# Shaping a minibinder against a BadM/Rrf2 family regulator

The starting design was a 79-residue minibinder that rested its second and third helices against a BadM/Rrf2 family transcriptional regulator from Opitutae.

Target sequence: MELTSFTDYSLRVLIYLTHDRERLSSIDELAEFYGLSRHHVAKIVKRLADLGYLETLRGKNGGLRLGAEPESINIAEVIKGTEPHFNLVECMGGASDTACMIDGHCKLKGALAVARSHFFKHLAEYSLADVALTEDSSRAVGLDV

Starting binder: GPLPTPDELDAQLARVDALIDVFRRSGSAADLAAVRAAQDRADDMLIAIMWALSDEDFDRFDNEAMRLDGKLERALAEQ

Predicted starting complex, target first:
């Protein structure tokens, strides 16, 4: 069970941007750092900007940086904004999914819904600041601080 | 310089598509380099206009670029 690569790199882009909060970064530098295509990074950045996490500036001196304080960026909310769904089993996918013979009586579905709730409740205790790169970690991965 | 138009980006993505077909038939390093250069130009165009596009147009262009990534991967595996 994995988060999508889109959510994974969305979190990684946010973490990257903590290393130098005032400098404008480019899509090109993010793509080079993470080994992604530039249009893949464009999709991530567009979503994060739409969610209100980025400041974007156009023009030759433009770029992107965090548009909110790292302490105000909740990890559970980022995941909710970037994951398409959190259906642990087919019957959590709604009325268009395969009918289950024990639907309405299923203790397993209830247990899984509770487990999912605990996943988000735990991650809601973390902000981007709690998982941000330290100065030492930034230097270790080749970033200027 | 003038910003690319959405129609110009459509045309550039169609050119990437055609160049992948050429590379798939030839397997040559020169044709692969042409694909990559055309993808790079398409990415330049997308990045230049992305903040001015509607969400629908952005998604359409980005989805097409991702589809062409997959097409190129399959062409490379055939070599």

The site was mostly helical and rich in basic side chains. The binder's second helix ran from the target's Arg38 and His39, past Ile27 and Ala42, to Arg58 in a loop. Its third helix lay along the target's His39, His40, Lys43 and Lys46.

Every structure and binding outcome here was computed, and none was measured in an experiment. Each candidate carried one or more swaps in the binder and was compared with the reference, the best design up to that point.

## Alanine 65 to lysine

Swapping alanine 65 to lysine made predicted binding far weaker. In the third helix, Ala65 had rested against the target's His39, but with lysine the binder could not be placed reliably. A long, positive side chain probably suited this already basic surface poorly.

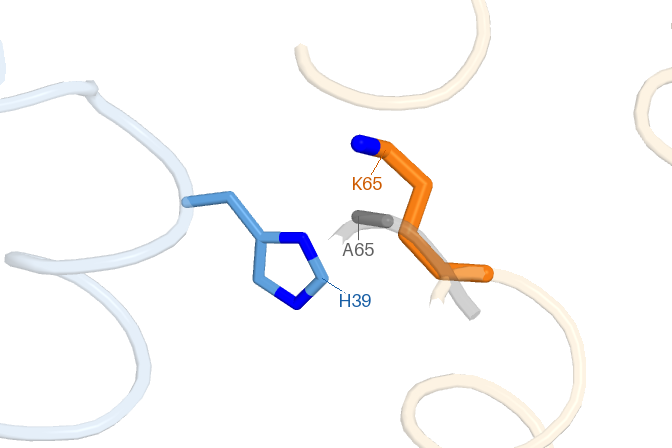
Alanine 65 to lysine beside His39, with the old side chain gray, the new one orange and the target's residues blue. These views use one predicted model apiece and draw its polar contacts as dashes; the text counts only contacts that most of the models share.

## Leucine 46 to tryptophan

With leucine 46 changed to tryptophan, the modelled interaction got weaker. This second-helix position still touched the target's His39 and now reached Ala42, while binder Asp62 gained polar contacts. However, binder Asp43 lost its close fit against the target's Arg38 and His39, and binder Phe58 left Ala42. The large ring seemed to crowd its neighbors.

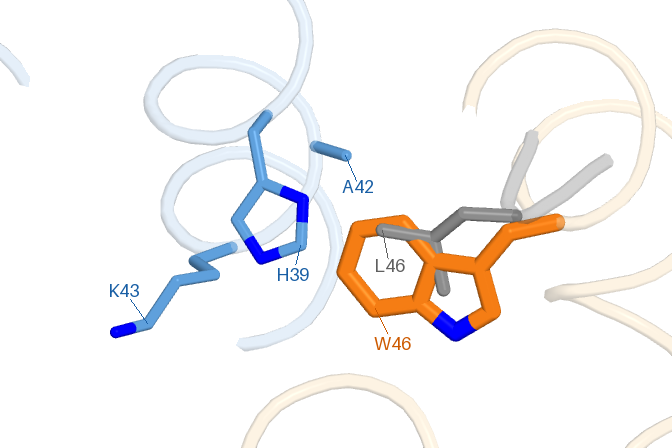
Leucine 46 to tryptophan, with the target's His39, Ala42 and Lys43.

## Aspartate 55 to tryptophan

The calculation disfavored aspartate 55 to tryptophan. In the third helix, Asp55 had formed a salt bridge with the target's Lys46, despite lying near the target's like-charged Asp50. Tryptophan leaned on the target's Lys43, Lys46 and Arg47, and new polar contacts appeared nearby. These apparently did not repay the lost charge pair, and the starting design remained the reference.

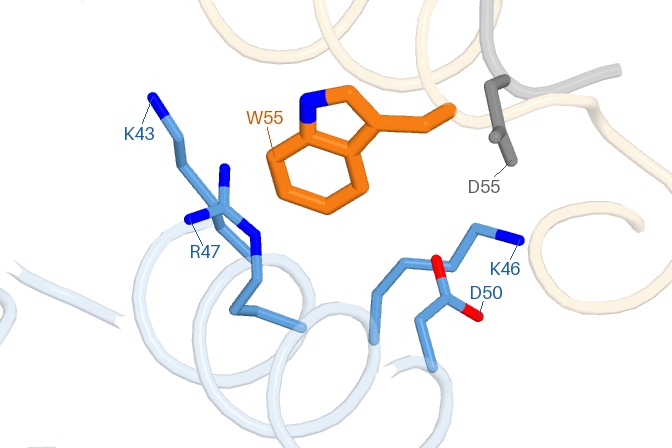
Aspartate 55 to tryptophan among the target's Lys43, Lys46, Arg47 and Asp50.

## Aspartate 40 to asparagine, alanine 65 to phenylalanine, methionine 66 to valine

This candidate combined aspartate 40 to asparagine, alanine 65 to phenylalanine and methionine 66 to valine, and predicted binding was stronger. In the second helix, Asn40 kept a backbone hydrogen bond with the target's Arg38 but gave up the salt bridge. In the third, Phe65 lay against the target's His39, while Val66 lost methionine's contacts with His39 and His40. Binder Asp62 gained a salt bridge to the target's Lys43, and binder Phe58 slipped off Ala42.

An aromatic ring against histidine was a plausible benefit, but no swap could be credited alone. All three went into the new reference.

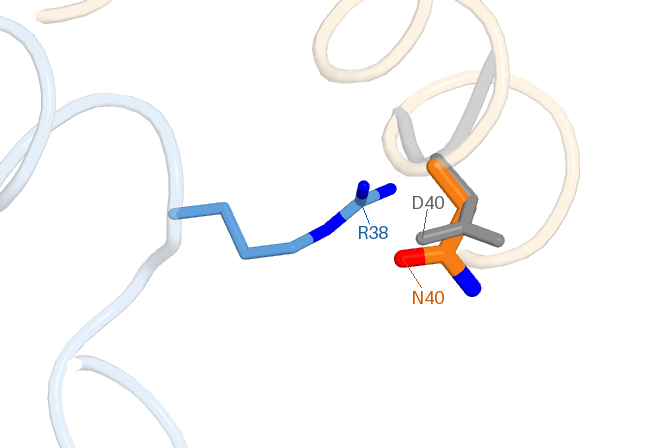
Aspartate 40 to asparagine beside the target's Arg38.

## Leucine 76 to lysine

Predicted binding stayed about the same when leucine 76 became lysine. Neither side chain, near the end of the third helix, made lasting contact with the target, which probably explained the indifference. Leucine was kept.

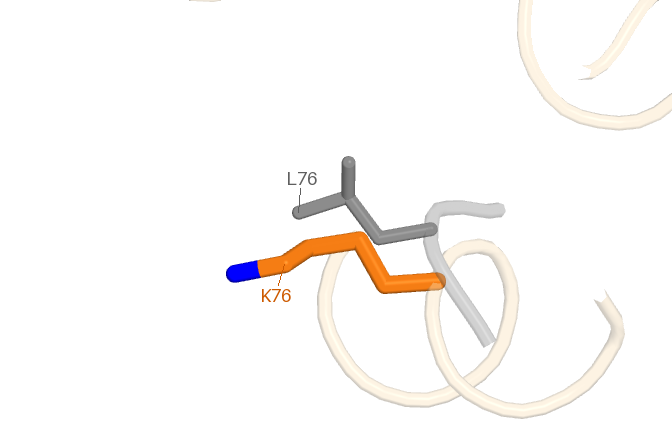
Leucine 76 to lysine, with no target residue close enough to be drawn.

## Alanine 52 to aspartate

Alanine 52 to aspartate made the modelled interaction stronger. At the end of the second helix, alanine had only grazed the target's Arg58, whereas aspartate formed a salt bridge with it. The charge pair may have helped, though so might simply having a small polar residue at this edge. This candidate became the reference.

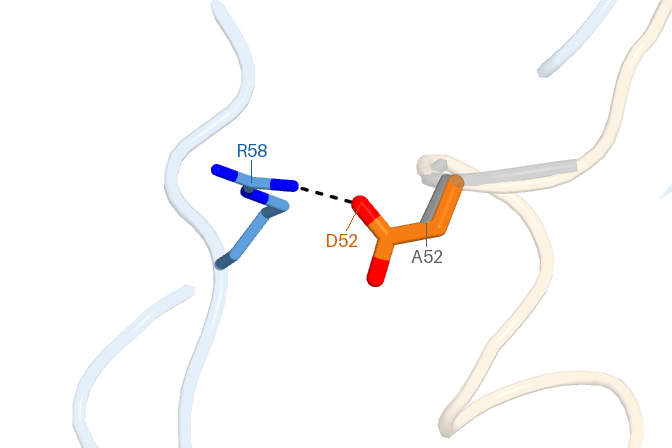
Alanine 52 to aspartate beside the target's Arg58.

## Aspartate 62 to lysine

Changing aspartate 62 to lysine was heavily disfavored by the calculation. From the third helix, Asp62 had lain against the target's Lys43 and paired with its charge. The candidate had no dependable docked arrangement, plausibly because the swap turned attraction into repulsion.

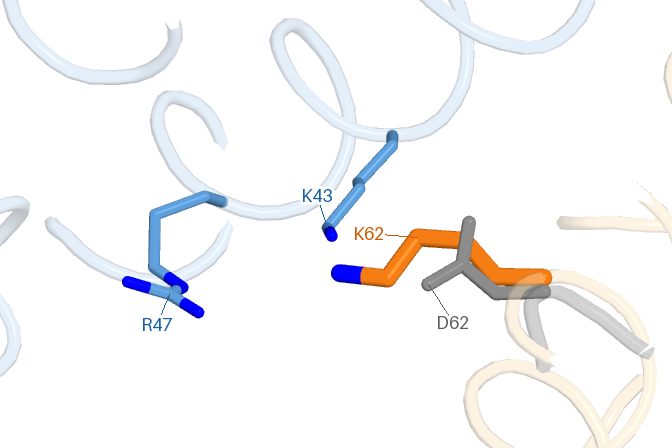
Aspartate 62 to lysine, laid onto the earlier design's pose, with the target's Lys43 and Arg47.

## Aspartate 43 to alanine

When aspartate 43 was trimmed to alanine, predicted binding was weaker. This second-helix aspartate had fitted against the target's Arg38 and His39 and hydrogen-bonded to the histidine. Alanine kept only the Arg38 contact, and binder Asn40 also lost a hydrogen bond to that arginine. The carboxylate appeared to help organize this corner of the interface.

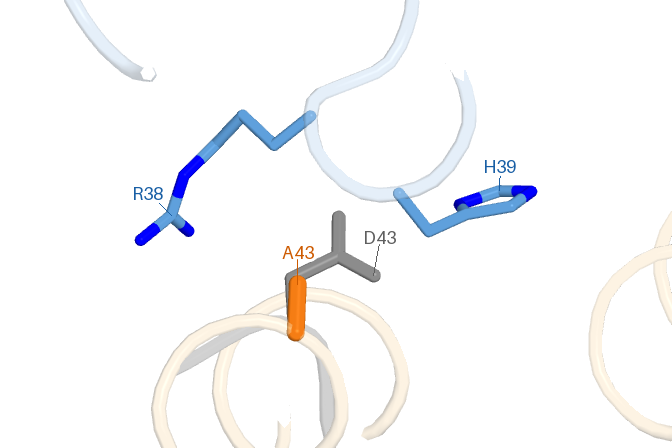
Aspartate 43 to alanine, with the target's Arg38 and His39.

## Aspartate 43 to glutamate, aspartate 52 to tyrosine, phenylalanine 65 to glutamine

Together, aspartate 43 to glutamate, aspartate 52 to tyrosine and phenylalanine 65 to glutamine made the modelled interaction much weaker. The swaps lengthened one partner of the target's His39, took the ring from another, and removed the acid facing the target's Arg58. No trustworthy complex emerged, and the blame could not be divided.

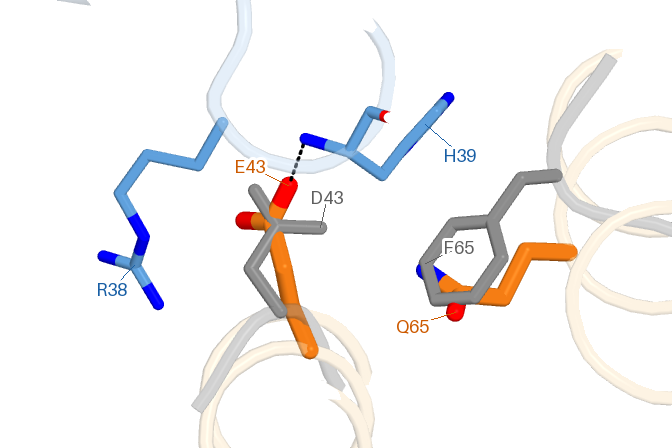
Aspartate 43 to glutamate and phenylalanine 65 to glutamine, with the target's Arg38 and His39.

## Isoleucine 47 to methionine

Isoleucine 47 to methionine left predicted binding far weaker. Both side chains reached from the second helix to the target's Ile27 and Arg38, and the only contact lost was between binder Met50 and the target's Lys46. That hardly explained so large a drop. Perhaps the branched, stiffer isoleucine fitted this spot better than a flexible chain.

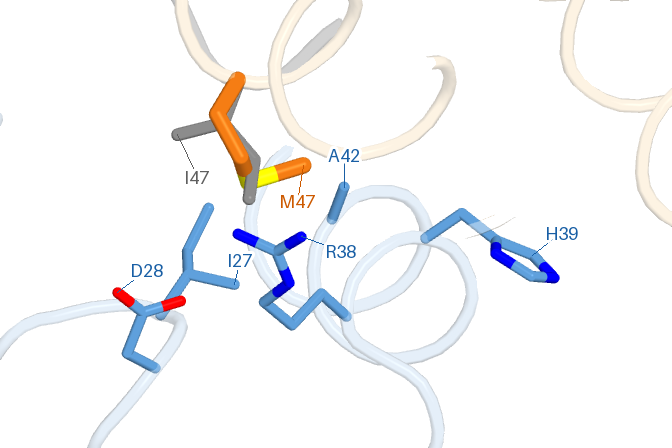
Isoleucine 47 to methionine, with the target's Ile27, Asp28, Arg38, His39 and Ala42.

## Leucine 46 to lysine

The modelled interaction got much weaker with leucine 46 changed to lysine. Leucine had offered the target's His39 a nonpolar surface, and with lysine the binder's placement became uncertain. Taken with the tryptophan result, this suggested that the position needed a moderately sized, uncharged side chain.

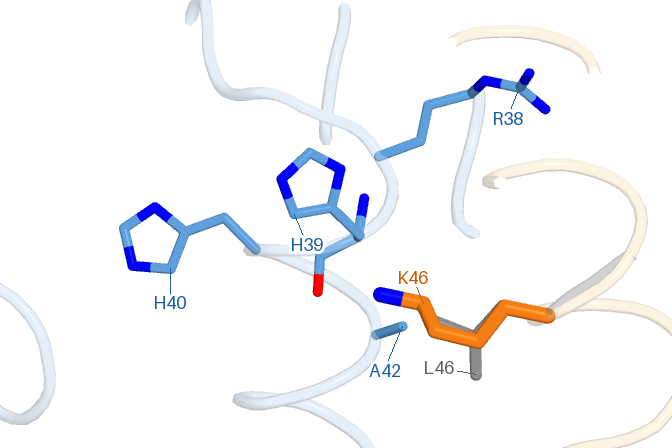
Leucine 46 to lysine, laid onto the earlier design's pose, with the target's Arg38, His39, His40 and Ala42.

## Aspartate 43 to glutamine, isoleucine 47 to phenylalanine, aspartate 62 to leucine

The calculation strongly disfavored the combination of aspartate 43 to glutamine, isoleucine 47 to phenylalanine and aspartate 62 to leucine. It removed the acids facing the target's His39 and Lys43 and introduced a bulky ring where isoleucine had met the target's Ile27 and Arg38. The binder found no convincing position, and any of these swaps could have contributed.

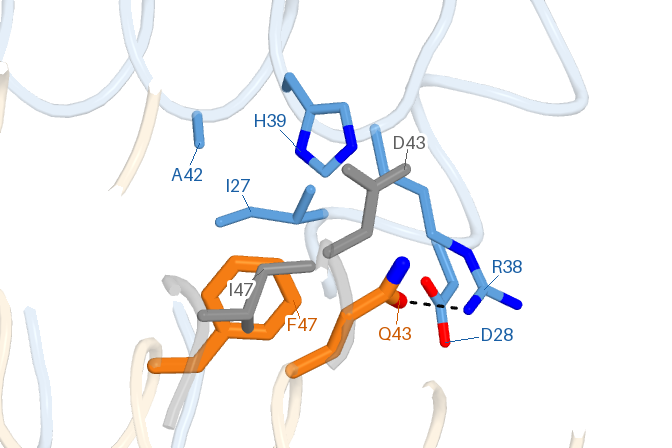
Isoleucine 47 to phenylalanine and aspartate 43 to glutamine, with the target's Ile27, Asp28, Arg38, His39 and Ala42.

## Aspartate 62 to tyrosine

Predicted binding was stronger after aspartate 62 became tyrosine. The salt bridge from this position to the target's Lys43 disappeared, but tyrosine lay against both Lys43 and His39 and hydrogen-bonded to His40. Binder Asp59 took over the pairing with Lys43, and binder Phe58 regained the target's Ala42, although binder Trp51 no longer leaned on the target's Arg58.

Position 62 therefore did not require an acid. Tyrosine probably helped by covering more surface while a neighbor satisfied the charge. This candidate became the reference.

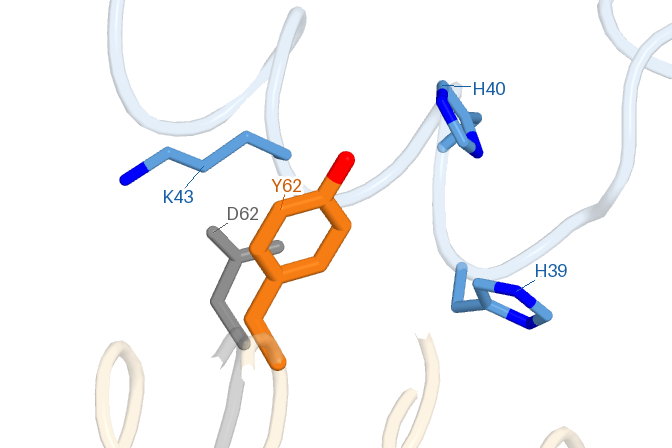
Aspartate 62 to tyrosine, with the target's His39, His40 and Lys43.

## Asparagine 40 to isoleucine

Asparagine 40 to isoleucine left the modelled interaction essentially unchanged. In this reference, Asn40 had both backbone and side-chain hydrogen bonds with the target's Arg38. Isoleucine kept only the backbone one, suggesting that the side chain mattered little. Asparagine stayed.

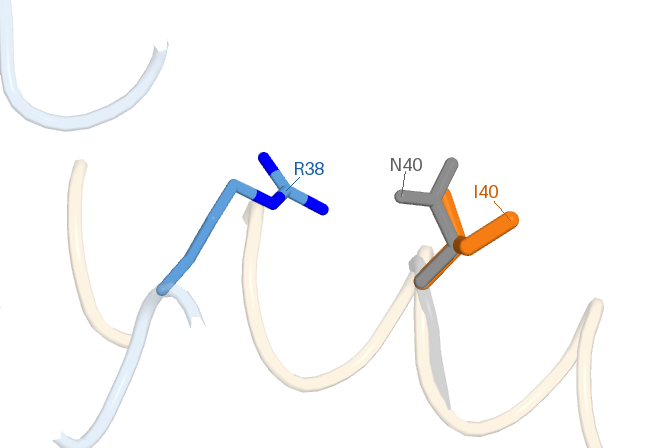
Asparagine 40 to isoleucine beside the target's Arg38.

## Aspartate 52 to serine

The calculation had no clear preference when aspartate 52 became serine. Serine made no lasting target contact, so the salt bridge to the target's Arg58 was dispensable here. The earlier gain over alanine may have reflected polarity more than charge, or the bridge may have mattered less once binder Tyr62 was present. Aspartate was retained.

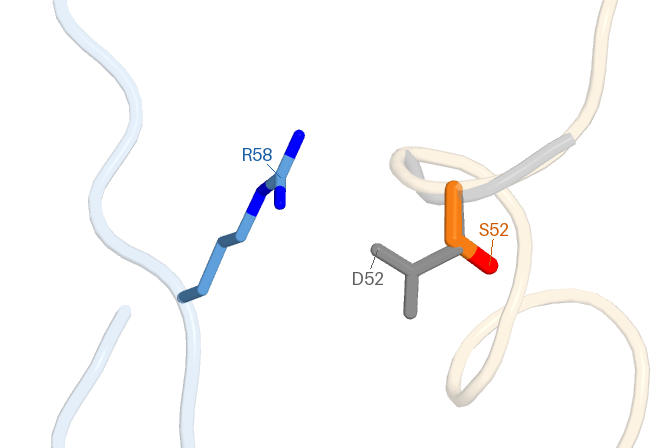
Aspartate 52 to serine beside the target's Arg58.

## Methionine 50 to glutamine, phenylalanine 65 to leucine, aspartate 69 to asparagine

With methionine 50 to glutamine, phenylalanine 65 to leucine and aspartate 69 to asparagine, predicted binding was far weaker. From the second helix, Met50 had nestled against the target's Ile27, Ala42 and Lys46, but glutamine only brushed the first two. In the third helix, Leu65 still touched the target's His39 and Asn69 still hydrogen-bonded to it, while binder Leu46 lost contact with that histidine. Poorer nonpolar packing was a likely cause, though no swap was isolated.

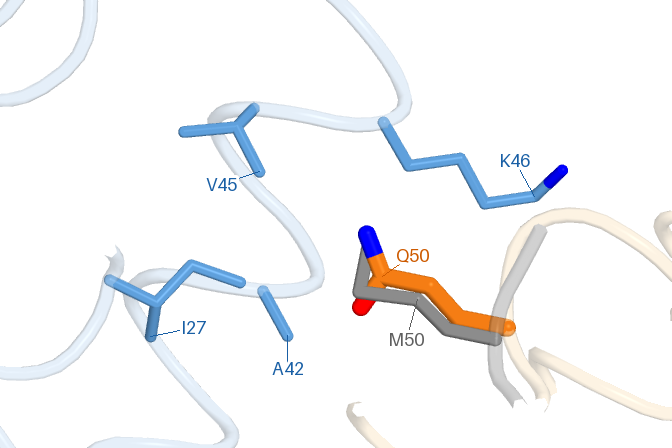
Methionine 50 to glutamine, with the target's Ile27, Ala42, Val45 and Lys46.

## Aspartate 59 to histidine, phenylalanine 65 to tyrosine, aspartate 69 to serine

The modelled interaction got far weaker on changing aspartate 59 to histidine, phenylalanine 65 to tyrosine and aspartate 69 to serine. These third-helix swaps removed the acid paired with the target's Lys43 and altered both a ring and a hydrogen-bond partner at the target's His39. The complex could not be modelled with confidence. Losing acids against a basic surface may have hurt, but the individual effects remained unknown.

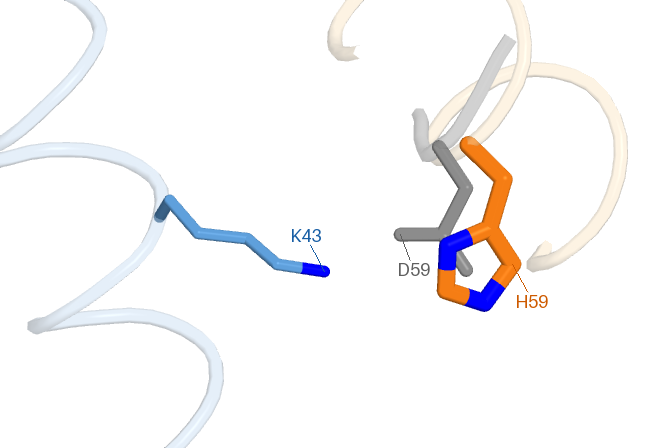
Aspartate 59 to histidine, laid onto the earlier design's pose, with the target's Lys43.

## Aspartate 52 to proline, tyrosine 62 to valine, phenylalanine 65 to tryptophan

Combining aspartate 52 to proline, tyrosine 62 to valine and phenylalanine 65 to tryptophan was sharply disfavored by the calculation, and no reliable binding arrangement remained. Proline could have disturbed the end of the second helix, valine lacked tyrosine's reach across the target's His39, His40 and Lys43, and tryptophan could have crowded His39. These possibilities could not be separated.

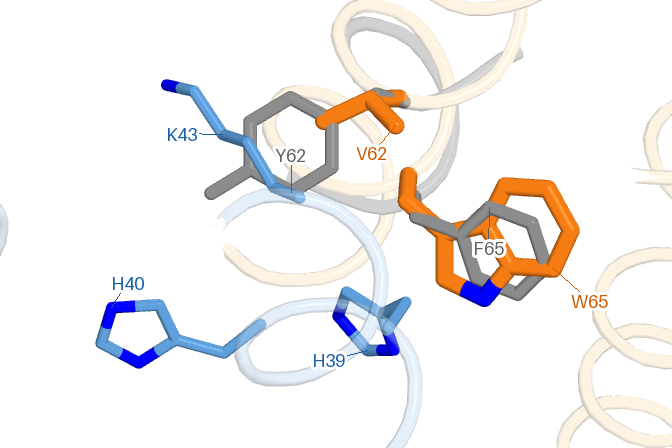
Tyrosine 62 to valine and phenylalanine 65 to tryptophan, with the target's His39, His40 and Lys43.

## The resulting design

The best design overall was the reference established by aspartate 62 to tyrosine. It differed from the start by Asn40, Asp52, Tyr62, Phe65 and Val66. Its predicted binding was far stronger than the starting design's, and its interface was modelled with confidence.

Final binder: GPLPTPDELDAQLARVDALIDVFRRSGSAADLAAVRAAQNRADDMLIAIMWDLSDEDFDRFYNEFVRLDGKLERALAEQ

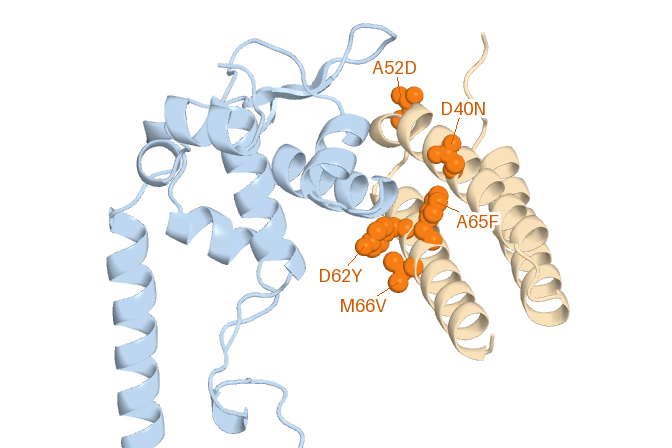
The whole final complex, with the target pale blue, the binder pale orange and the side chains that differ from the start as orange spheres.

## What this target wants from a binder

The predictions favored a close, mixed surround for the target's His39. Binder Asp43 and Asp69 supplied hydrogen bonds, Leu46 a mid-sized nonpolar surface, and Tyr62 and Phe65 aromatic rings. Tyrosine's benefit was shown by a single swap, whereas phenylalanine arrived only in combination.

Beside this cluster, the favored design kept nonpolar side chains: branched Ile47 and Met50 at the target's Ile27, and Trp51 and Phe58 along the target's helix from Ala42 to Ala49. Binder Asp44, Asp55 and Asp59 paired with the target's Arg38, Lys46 and Lys43, respectively. Of these residues, only Ile47 and Asp55 were changed alone, and both replacements weakened predicted binding. Binder positions 40 and 76 tolerated the swaps tried, and position 52 accepted either aspartate or serine.

The predictions argued most strongly against lysine at binder positions 46, 62 and 65, and methionine at 47. They also disfavored alanine at 43 and tryptophan at 46 or 55. Added bulk was favored where it extended the contact around the target's histidines while nearby acids still met its basic side chains.